The target is protein TraE from Escherichia coli.

Target sequence: MEHGARLSTSRVMAIAFIFMSVLIVLSLSVNVIQGVNNYRLQNEQRTAVTPMGFNVPFAVSQNSADASYLQQMALSFIALRLNVSSETVDASHQALLQYIRPGAQNQMKVILAEEAKRIKNDNVNSAFFQTSVRVWPQYGRVEIHGVLKTWIGDSKPFTDIKHYILILKRENGVTWLDNFGETDDEKK

Starting nanobody, numbered sequentially rather than by an antibody scheme: QVQLQESGGGLVQAGGSLRLSCTTSGFTFDPDLMSWFRQAPGEEREFVGAIDYRVGFTYYADSVKGRFTISRDNAKNTFYLQMNSLKTEDTAVYYCAAKLDDEPVPDPPGAYDYWGQGTQVTVSS

Predicted complex (target, then binder):
Amino acid sequence: MEHGARLSTSRVMAIAFIFMSVLIVLSLSVNVIQGVNNYRLQNEQRTAVTPMGFNVPFAVSQNSADASYLQQMALSFIALRLNVSSETVDASHQALLQYIRPGAQNQMKVILAEEAKRIKNDNVNSAFFQTSVRVWPQYGRVEIHGVLKTWIGDSKPFTDIKHYILILKRENGVTWLDNFGETDDEKK
Amino acid sequence: QVQLQESGGGLVQAGGSLRLSCTTSGFTFDPDLMSWFRQAPGEEREFVGAIDYRVGFTYYADSVKGRFTISRDNAKNTFYLQMNSLKTEDTAVYYCAAKLDDEPVPDPPGAYDYWGQGTQVTVSS
Repeated sequence: MEHGARLSTSRVMAIAFIFMSVLIVLSLSVNVIQGVNNYRLQNEQRTAVTPMGFNVPFAVSQNSADASYLQQMALSFIALRLNVSSETVDASHQALLQYIRPGAQNQMKVILAEEAKRIKNDNVNSAFFQTSVRVWPQYGRVEIHGVLKTWIGDSKPFTDIKHYILILKRENGVTWLDNFGETDDEKK
Repeated sequence: QVQLQESGGGLVQAGGSLRLSCTTSGFTFDPDLMSWFRQAPGEEREFVGAIDYRVGFTYYADSVKGRFTISRDNAKNTFYLQMNSLKTEDTAVYYCAAKLDDEPVPDPPGAYDYWGQGTQVTVSS
């Protein structure tokens, strides 16, 4: 009885130890796999959306966006900054500032205030008409060519060919306008 | 003929700073993009940073973002890399490179038209 009980107990303890060790290894493996999958899903989850007014769906994630989304947003930023009048410029600039990083907002407010002052003082109206758009999704870069028509008071419109470059960055589900520039260089 | 010459390399302690210069010579030089690359022994050339010469927008590799700053002085035909908070892993030969008539975005090394000879940067612990 005692020898049989010892052998039975020792065998049960050995089996239990092996079984618990296997469960621990399986649990650790599952945790690692779940951690890797969770990290990958956070960076690779995409939602295809088709906004009203577009015929091409586009996809976004928390930290990336495809070319169609970047083009849409860049054209909207162009409109907020360039499709203005003395009556509308303050509202358009206020909307644009929502997409400027908090740390850069004070500098952008100064720039937009000076633009708005010129628009109001000279009774300027302007409208931009894009002719082409090129997107580099990896860099968040959007190049936009087009024609800017400008009315100063009651005068005939000026027509200028313009080349704008925007840098957009998507972080944690938020899209930022990091740069908005104009080049004077001719098309090469 | 366009020539690029790097300068400002040397030995510096970790946490230190160093400024590299890239001076151009030759006829009128009007690049679309200027870039810094680096190459540690036994490794491939690694992108460090670039500047779009048309609008002045800069690009940085994640490993250097916040520590390195790119600038230029068109009056001196000079392109700079300011390196702050240097780490031992920043030890490499640093090259400047130019794209003259191409897209003003960073590219692999094969897309660049002109290269400098390189300058050694060594960061000691």

All structures and outcomes here are computed predictions, and none is a measurement.

V55K+F57N+P104M+P106Y leaves predicted binding about the same. In the starting design, binder Val55 and Phe57 lie against target Ile165 and its neighbours, while binder Pro104 and Pro106 meet target Arg141 and Tyr139, respectively. The mutant docks differently, and none of its new residues holds a lasting contact. The contacts do not explain why this costs nothing. The starting design remains the running best.

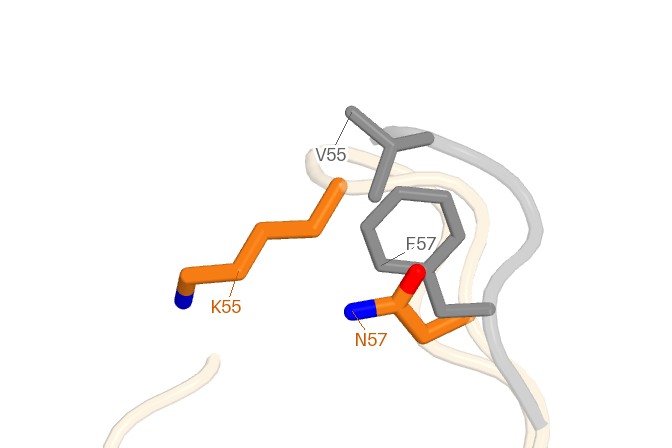
F57N and V55K, with the old binder overlaid on the new pose, old side chains in gray and new ones in orange; target residues, blue in close-ups, are too distant to appear. These views use one predicted model apiece and draw its polar contacts as dashes; the text counts only contacts that most of the models share.

With L100V+D107E, the modelled interface is essentially unchanged, and neither mutation is kept. Both sit in CDR3. Position 100 has no stable partner as leucine or valine, and the acid at 107 only grazes target Tyr139 at either length. Binder Tyr59 picks up packing against target Ile167, to no evident benefit.

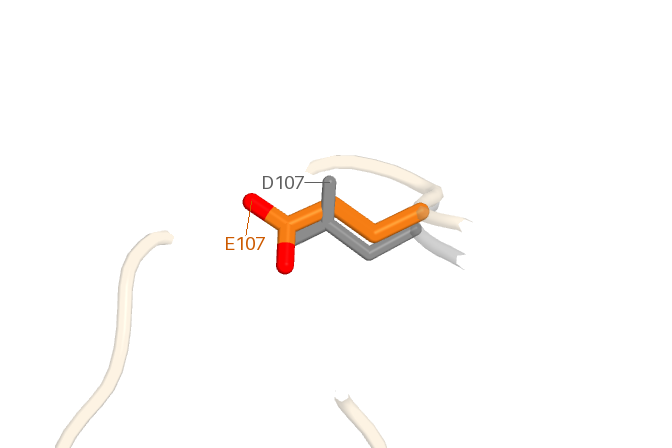
D107E, with no target residue near enough to draw.

D32F+Y53G is a slightly better predicted binder and becomes the running best. In CDR1, Asp32 gives up a salt bridge to target Lys188 for a phenylalanine that just brushes target Lys187. Position 53 in CDR2 has no regular contact before or after. Binder Pro104 now rests on target Trp136, so the small gain may be indirect, and it cannot be assigned to either mutation.

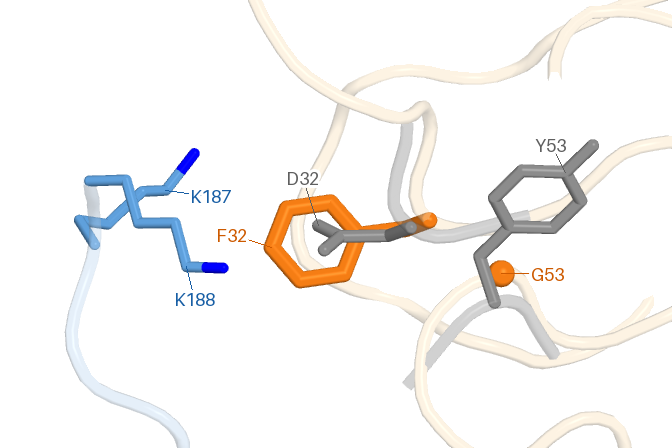
D32F and Y53G, with target Lys187 and Lys188.

R54K+V105T is expected to hurt badly and is discarded. Beforehand, Arg54 in CDR2 skims target Thr183 and Asp185, and Val105 in CDR3 sits against target Trp136 and Tyr139. The mutant cannot be placed reliably on the target. Threonine may suit those aromatic rings less well because it trades a methyl for a hydroxyl, but the lysine could also be responsible.

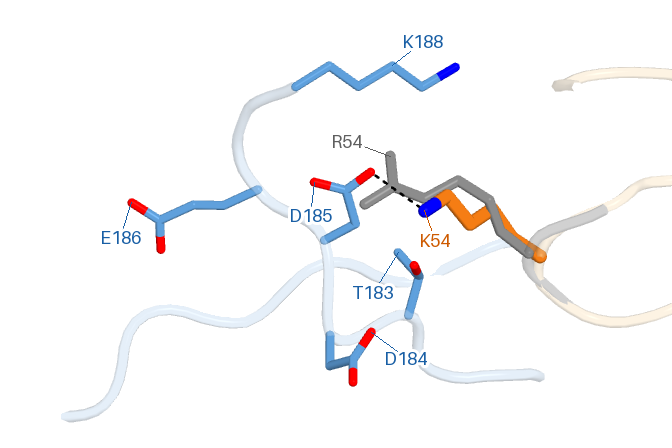
R54K, with target Thr183, Asp184, Asp185, Glu186 and Lys188.

D52E+D107E makes little difference to predicted binding, so the running best stands. The longer Glu52 in CDR2 preserves the aspartate's salt bridge to target Arg141 and also lies against that side chain. Binder position 107 stays unengaged. New contacts from binder Phe29 to target Lys187 and from binder Arg54 to target His163 bring no net advantage.

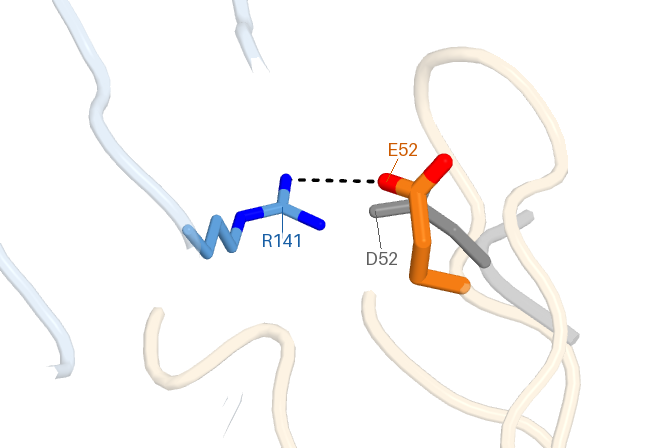
D52E beside target Arg141.

The modelled interface deteriorates slightly with Y59F+V105E, which is not kept. Without its hydroxyl, CDR2 residue 59 loses the hydrogen bond to target Arg141, although the ring still meets target Tyr139 and adds Ile167. Binder Glu105 exchanges valine's packing on target Trp136 and Tyr139 for a backbone hydrogen bond to target Gln138. The nanobody shifts, and its Glu103 loses a salt bridge to target Arg134. Either mutation could account for the decline.

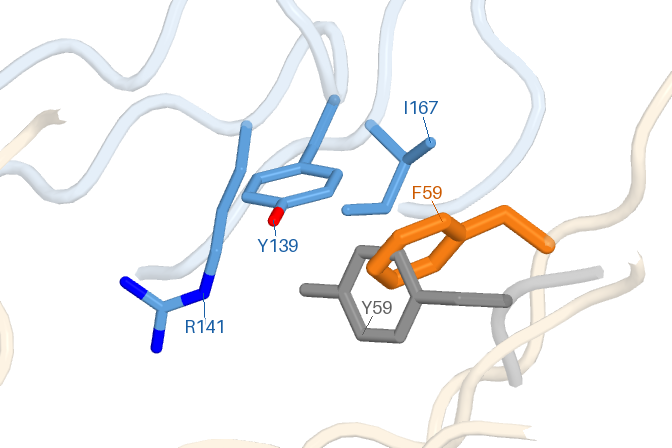
Y59F among target Tyr139, Arg141 and Ile167.

F32Y+P104F+D107E+G110E is predicted to bind about as well as the running best and does not replace it. Binder Tyr32 hydrogen-bonds to target Arg141 and Glu143, binder Phe104 spreads over target Trp136, Tyr139 and Arg141, and binder Glu107 hydrogen-bonds to that same tyrosine. Glu110 in CDR3 finds no partner. However, the pose moves, and binder Val55 and Phe57 come off target Ile165, which may cancel the gains.

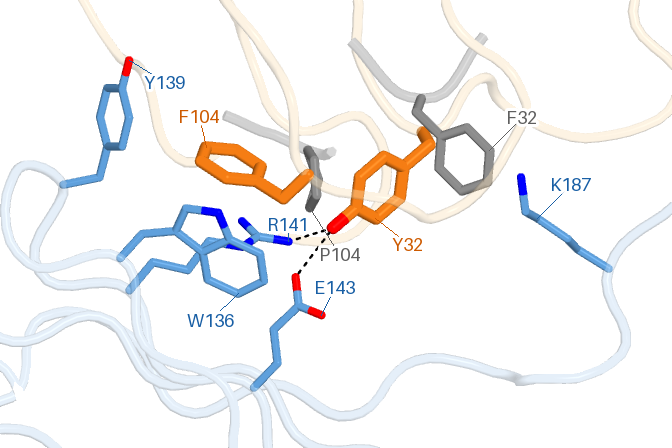
P104F and F32Y, with target Trp136, Tyr139, Arg141, Glu143 and Lys187.

D52E+P104F is a far better predicted binder and takes over as the running best. Binder Glu52 maintains the salt bridge to target Arg141. Where proline touched target Trp136 and Arg141, binder Phe104 covers both plus target Tyr139, and makes a backbone hydrogen bond to the tryptophan. A phenyl ring suits aromatic neighbours and arginine's flat face, and replacing proline frees a backbone NH.

Binder Val105 lets go of the target, but CDR2 extends its hold: Phe57 reaches target Gly181, and Tyr59 settles against target Arg141 and Ile167. Each mutation has already appeared in a neutral mutant, so the benefit seems to depend on the combination.

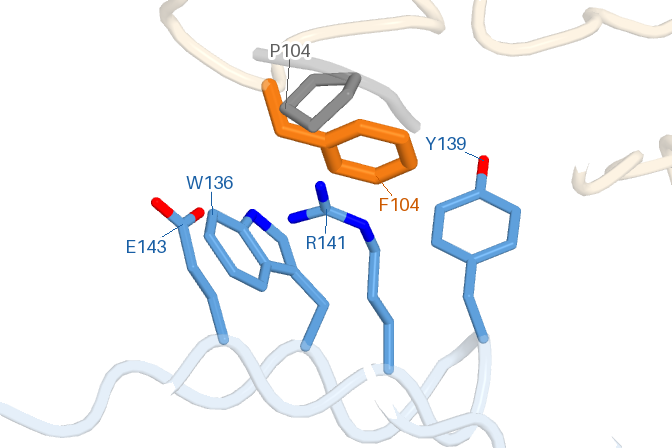
P104F, with target Trp136, Tyr139, Arg141 and Glu143.

With F32Y+D107E, the modelled interface deteriorates sharply, and the pair is set aside. Binder residue 32 goes from grazing target Arg141 and Asp185 to hydrogen-bonding with the backbone of target Glu186. Binder Glu107 retains the aspartate's contacts with target Tyr139 and adds a hydrogen bond to target Gln138. Meanwhile, CDR2 loses packing from Val55 to target Ile165, Phe57 to target Gly181 and Tyr59 to target Arg141, which plausibly outweighs the new bonds.

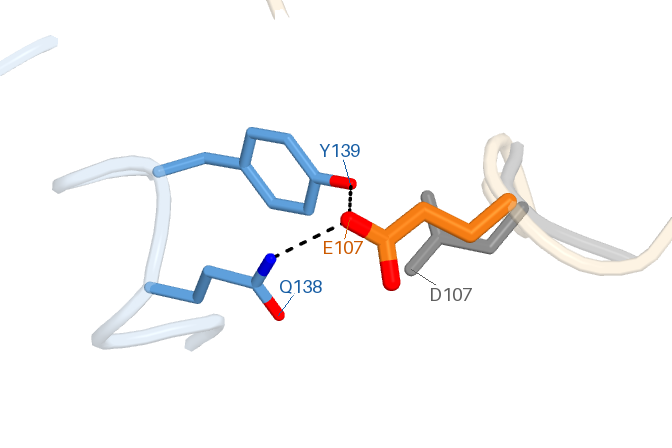
D107E beside target Gln138 and Tyr139.

M34I+V105T is expected neither to help nor to hurt, and the running best stays. Neither position 34 in CDR1 nor 105 in CDR3 engages the target consistently, before or after. Threonine may be tolerated here because Val105 has already left the target's aromatic rings, so this does not settle its part in R54K+V105T.

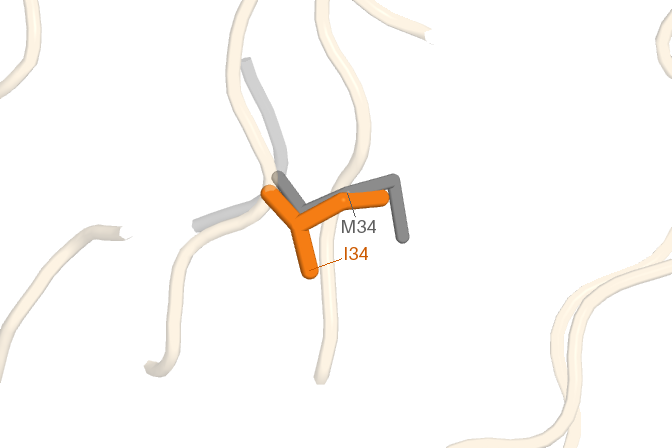
M34I, with no target residue within drawing range.

F57H+D102N is a much poorer predicted binder and is dropped. Binder Phe57 had covered target Ile165, Ile167, Asn179 and Gly181, while Asp102 in CDR3 sat near the like charge of target Asp185. No trustworthy pose emerges for the mutant. Removing a repulsion should do little harm, so suspicion falls on the smaller, more polar histidine at a largely hydrophobic patch, though it is not tested alone.

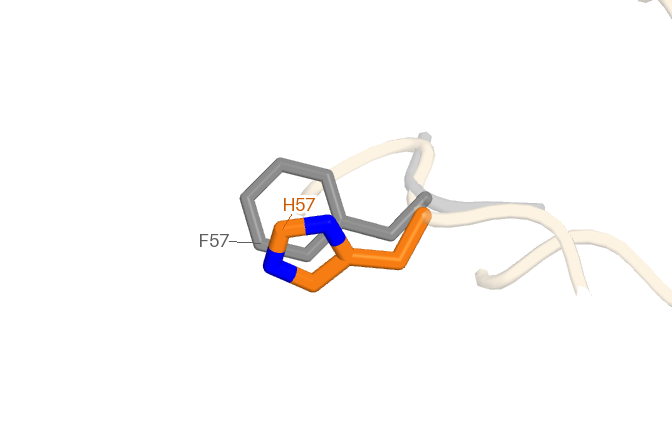
F57H, with the old binder overlaid on the new pose and no target residue close enough to show.

The modelled interface improves with F32Y+L100V+D107E+P108E, the new running best. Binder Tyr32 hydrogen-bonds to target Arg141, which phenylalanine only brushed, and binder Glu107 maintains the packing and hydrogen bond with target Tyr139. Binder Glu103 loses its salt bridge to target Arg134.

Since F32Y+D107E alone does so poorly on the same background, L100V, P108E or both make the difference. Neither position has a lasting target contact, so they may act through the shape of CDR3.

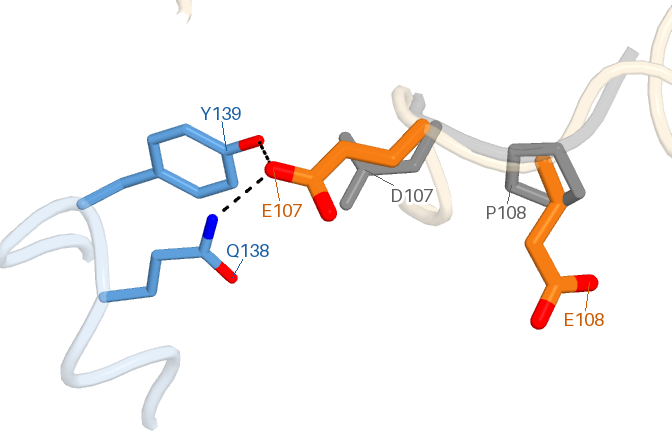
D107E and P108E, with target Gln138 and Tyr139.

E52D+F104P is expected to hurt severely and is not carried forward. It shortens the binder acid that pairs with target Arg141 and removes the ring lying across target Trp136, Tyr139 and Arg141. The mutant has no dependable docking position. The starting design does dock with Asp52 and Pro104, which suggests that the other accumulated mutations rely on Glu52, Phe104 or both.

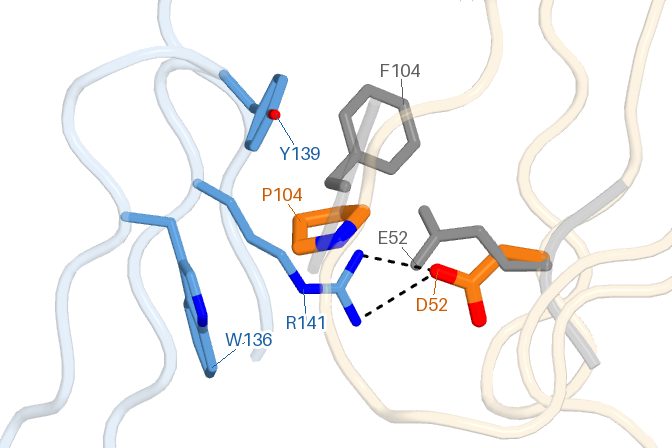
F104P and E52D, with the old binder overlaid on the new pose, near target Trp136, Tyr139 and Arg141.

E52D+V100L+F104P+E107D is also a far poorer predicted binder, leaving the running best in place. Besides changing binder Glu52 and Phe104 again, it shortens the acid that bonds to target Tyr139 and restores leucine at a position with no regular contact. The binding mode is again uncertain, so returning more of CDR3 to its starting sequence offers no rescue.

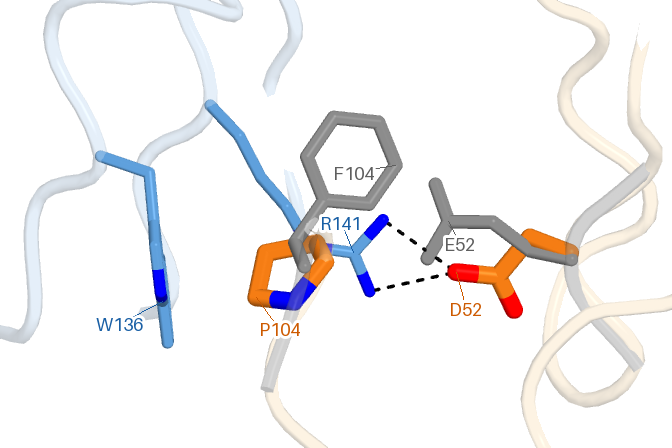
F104P and E52D, with the old binder overlaid on the new pose, near target Trp136 and Arg141.

With F57H+D102R, the modelled interface deteriorates greatly, and the mutant is rejected. Binder His57 still touches target Ile165 and hydrogen-bonds to Asn179, but no longer covers Ile167 or Gly181. Binder Arg102 replaces a repulsion near target Glu186 with hydrogen bonds and packing along target Thr183 to Lys187.

Elsewhere, binder Tyr32, Val55 and Tyr59 lose contacts with target Arg141, Ile165 and Ile167, respectively. Gains on the target's acidic loop apparently cannot repay losses on its strands. Histidine at 57 is shared with F57H+D102N, but position 102 changes in both mutants.

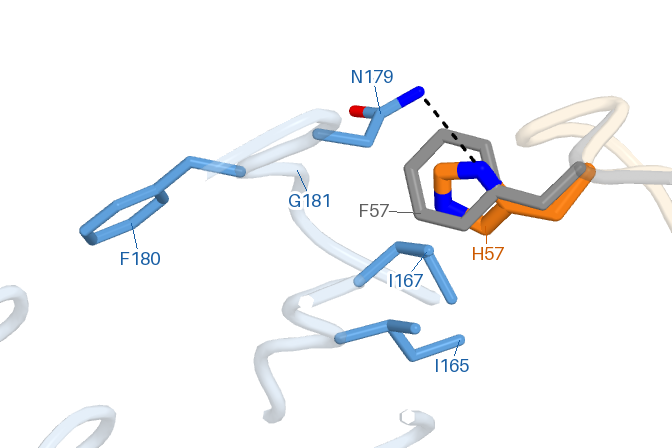
F57H, with target Ile165, Ile167, Asn179, Phe180 and Gly181.

E52D+F104P+E107D+E108P gives a much poorer predicted binder and is not kept. It alters the binder residues that hold target Arg141, Trp136 and Tyr139, along with the unengaged Glu108, and no convincing complex results. Every mutant that restores Asp52 and Pro104 together to this running best behaves this way, so the mutations at 107 and 108 are not needed to explain it.

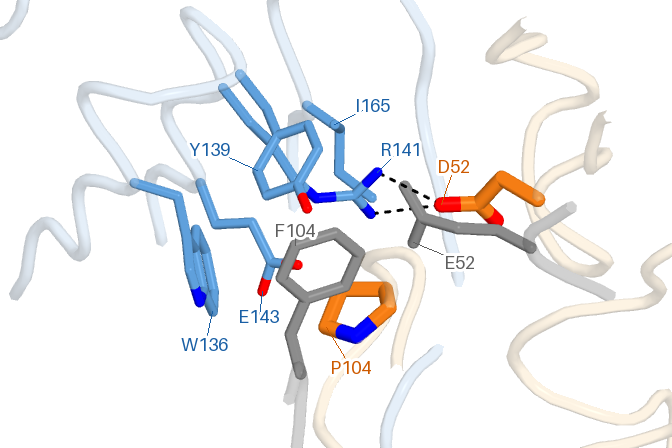
F104P and E52D, with target Trp136, Tyr139, Arg141, Glu143 and Ile165.

Y32K+E52D is expected to hurt a great deal, so the running best holds. Binder Lys32 abandons tyrosine's hydrogen bond to target Arg141 and lies against target Lys188. Binder Asp52 still bridges to the arginine, but the nanobody shifts, pulling its Phe57 off target Ile165 and Gly181. A positive side chain may be unwelcome near these basic target residues, and the shorter acid may contribute.

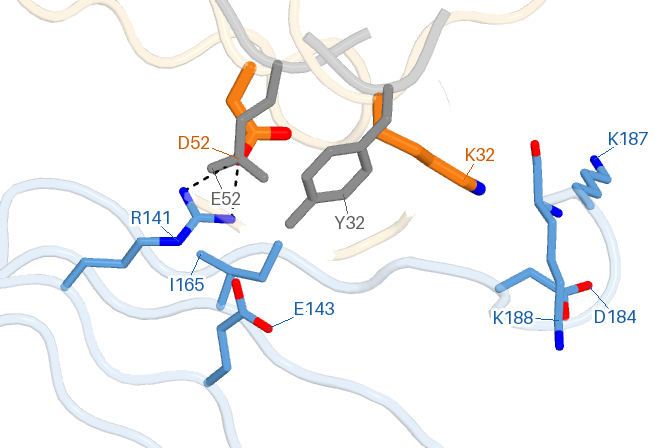
Y32K and E52D, with target residues including Arg141, Ile165 and Lys188.

V55P+D102N+P106L+E107D is a poorer predicted binder and is left behind. Binder Pro55 stays on target Ile165 but exchanges Thr183 for Gly181. Binder Asn102 meets target Glu186 without the former repulsion, and binder Leu106 rests on target Tyr139 as proline did. The clearer losses are that binder Asp107 no longer holds target Tyr139, binder Tyr32 releases target Arg141, and binder Phe57 leaves target Gly181. No single mutation can be blamed.

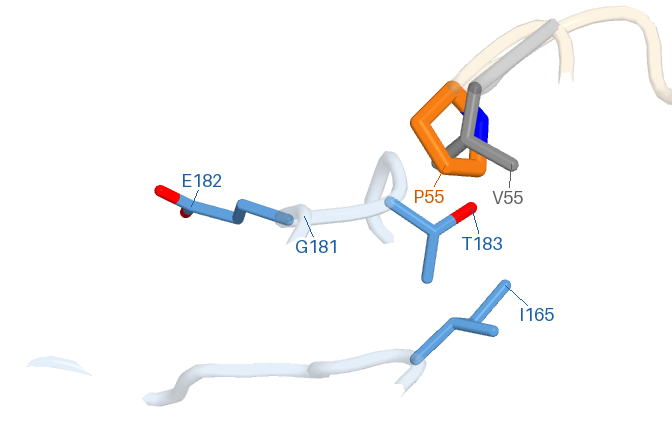
V55P, with target Ile165, Gly181, Glu182 and Thr183.

With E52D+E107D, the modelled interface deteriorates, and both glutamates stay in the running best. The binder's aspartates preserve the salt bridge to target Arg141 and the hydrogen bond to target Tyr139, but residue 107 no longer lies against that ring. New CDR1 contacts with target Lys188 do not compensate. Since charge is unchanged, glutamate's extra reach probably matters at one or both positions.

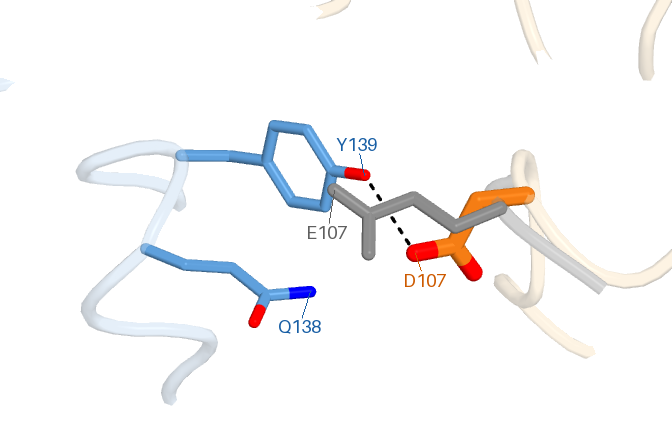
E107D beside target Gln138 and Tyr139.

The best design overall is the one reached with F32Y+L100V+D107E+P108E. Relative to the start it carries D32Y+D52E+Y53G+L100V+P104F+D107E+P108E, and it is a far better predicted binder, with a confidently modelled interface.

Final sequence: QVQLQESGGGLVQAGGSLRLSCTTSGFTFDPYLMSWFRQAPGEEREFVGAIEGRVGFTYYADSVKGRFTISRDNAKNTFYLQMNSLKTEDTAVYYCAAKVDDEFVPEEPGAYDYWGQGTQVTVSS

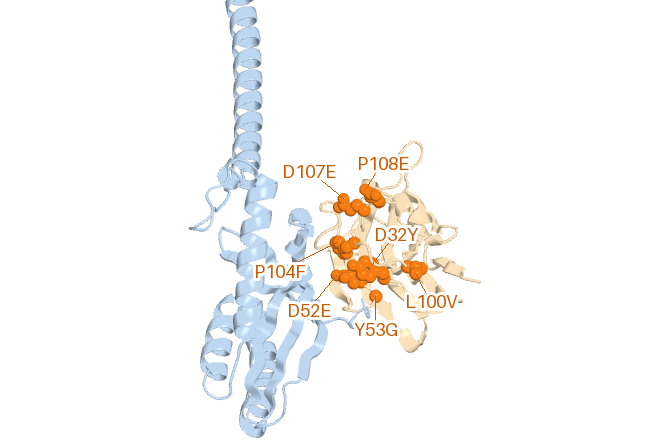
The whole final complex, with the target in pale blue, the binder in pale orange and side chains that differ from the start as orange spheres.

The predictions favor a binder that holds neighbouring patches of TraE at once. At target Trp136 and Tyr139, they favor an aromatic Phe104 in CDR3, with binder Pro106 and Glu107 also against the tyrosine. Around target Arg141, they favor a long acid at binder position 52, paired with Phe104, and hydrogen-bonding tyrosines at 32 and 59. Over target Ile165 and Ile167, they favor hydrophobic cover from binder Val55, Phe57 and Tyr59. Binder Tyr32 and Glu107 depend on context, appearing in an improved design only alongside Val100 and Glu108.

The mutations to avoid, each judged only in combination, are histidine at binder position 57, lysine at 32, R54K+V105T, and a joint return to Asp52 and Pro104. Extra polar contacts with the target's C-terminal loop are not expected to help when they come at the cost of CDR2 packing on its strands.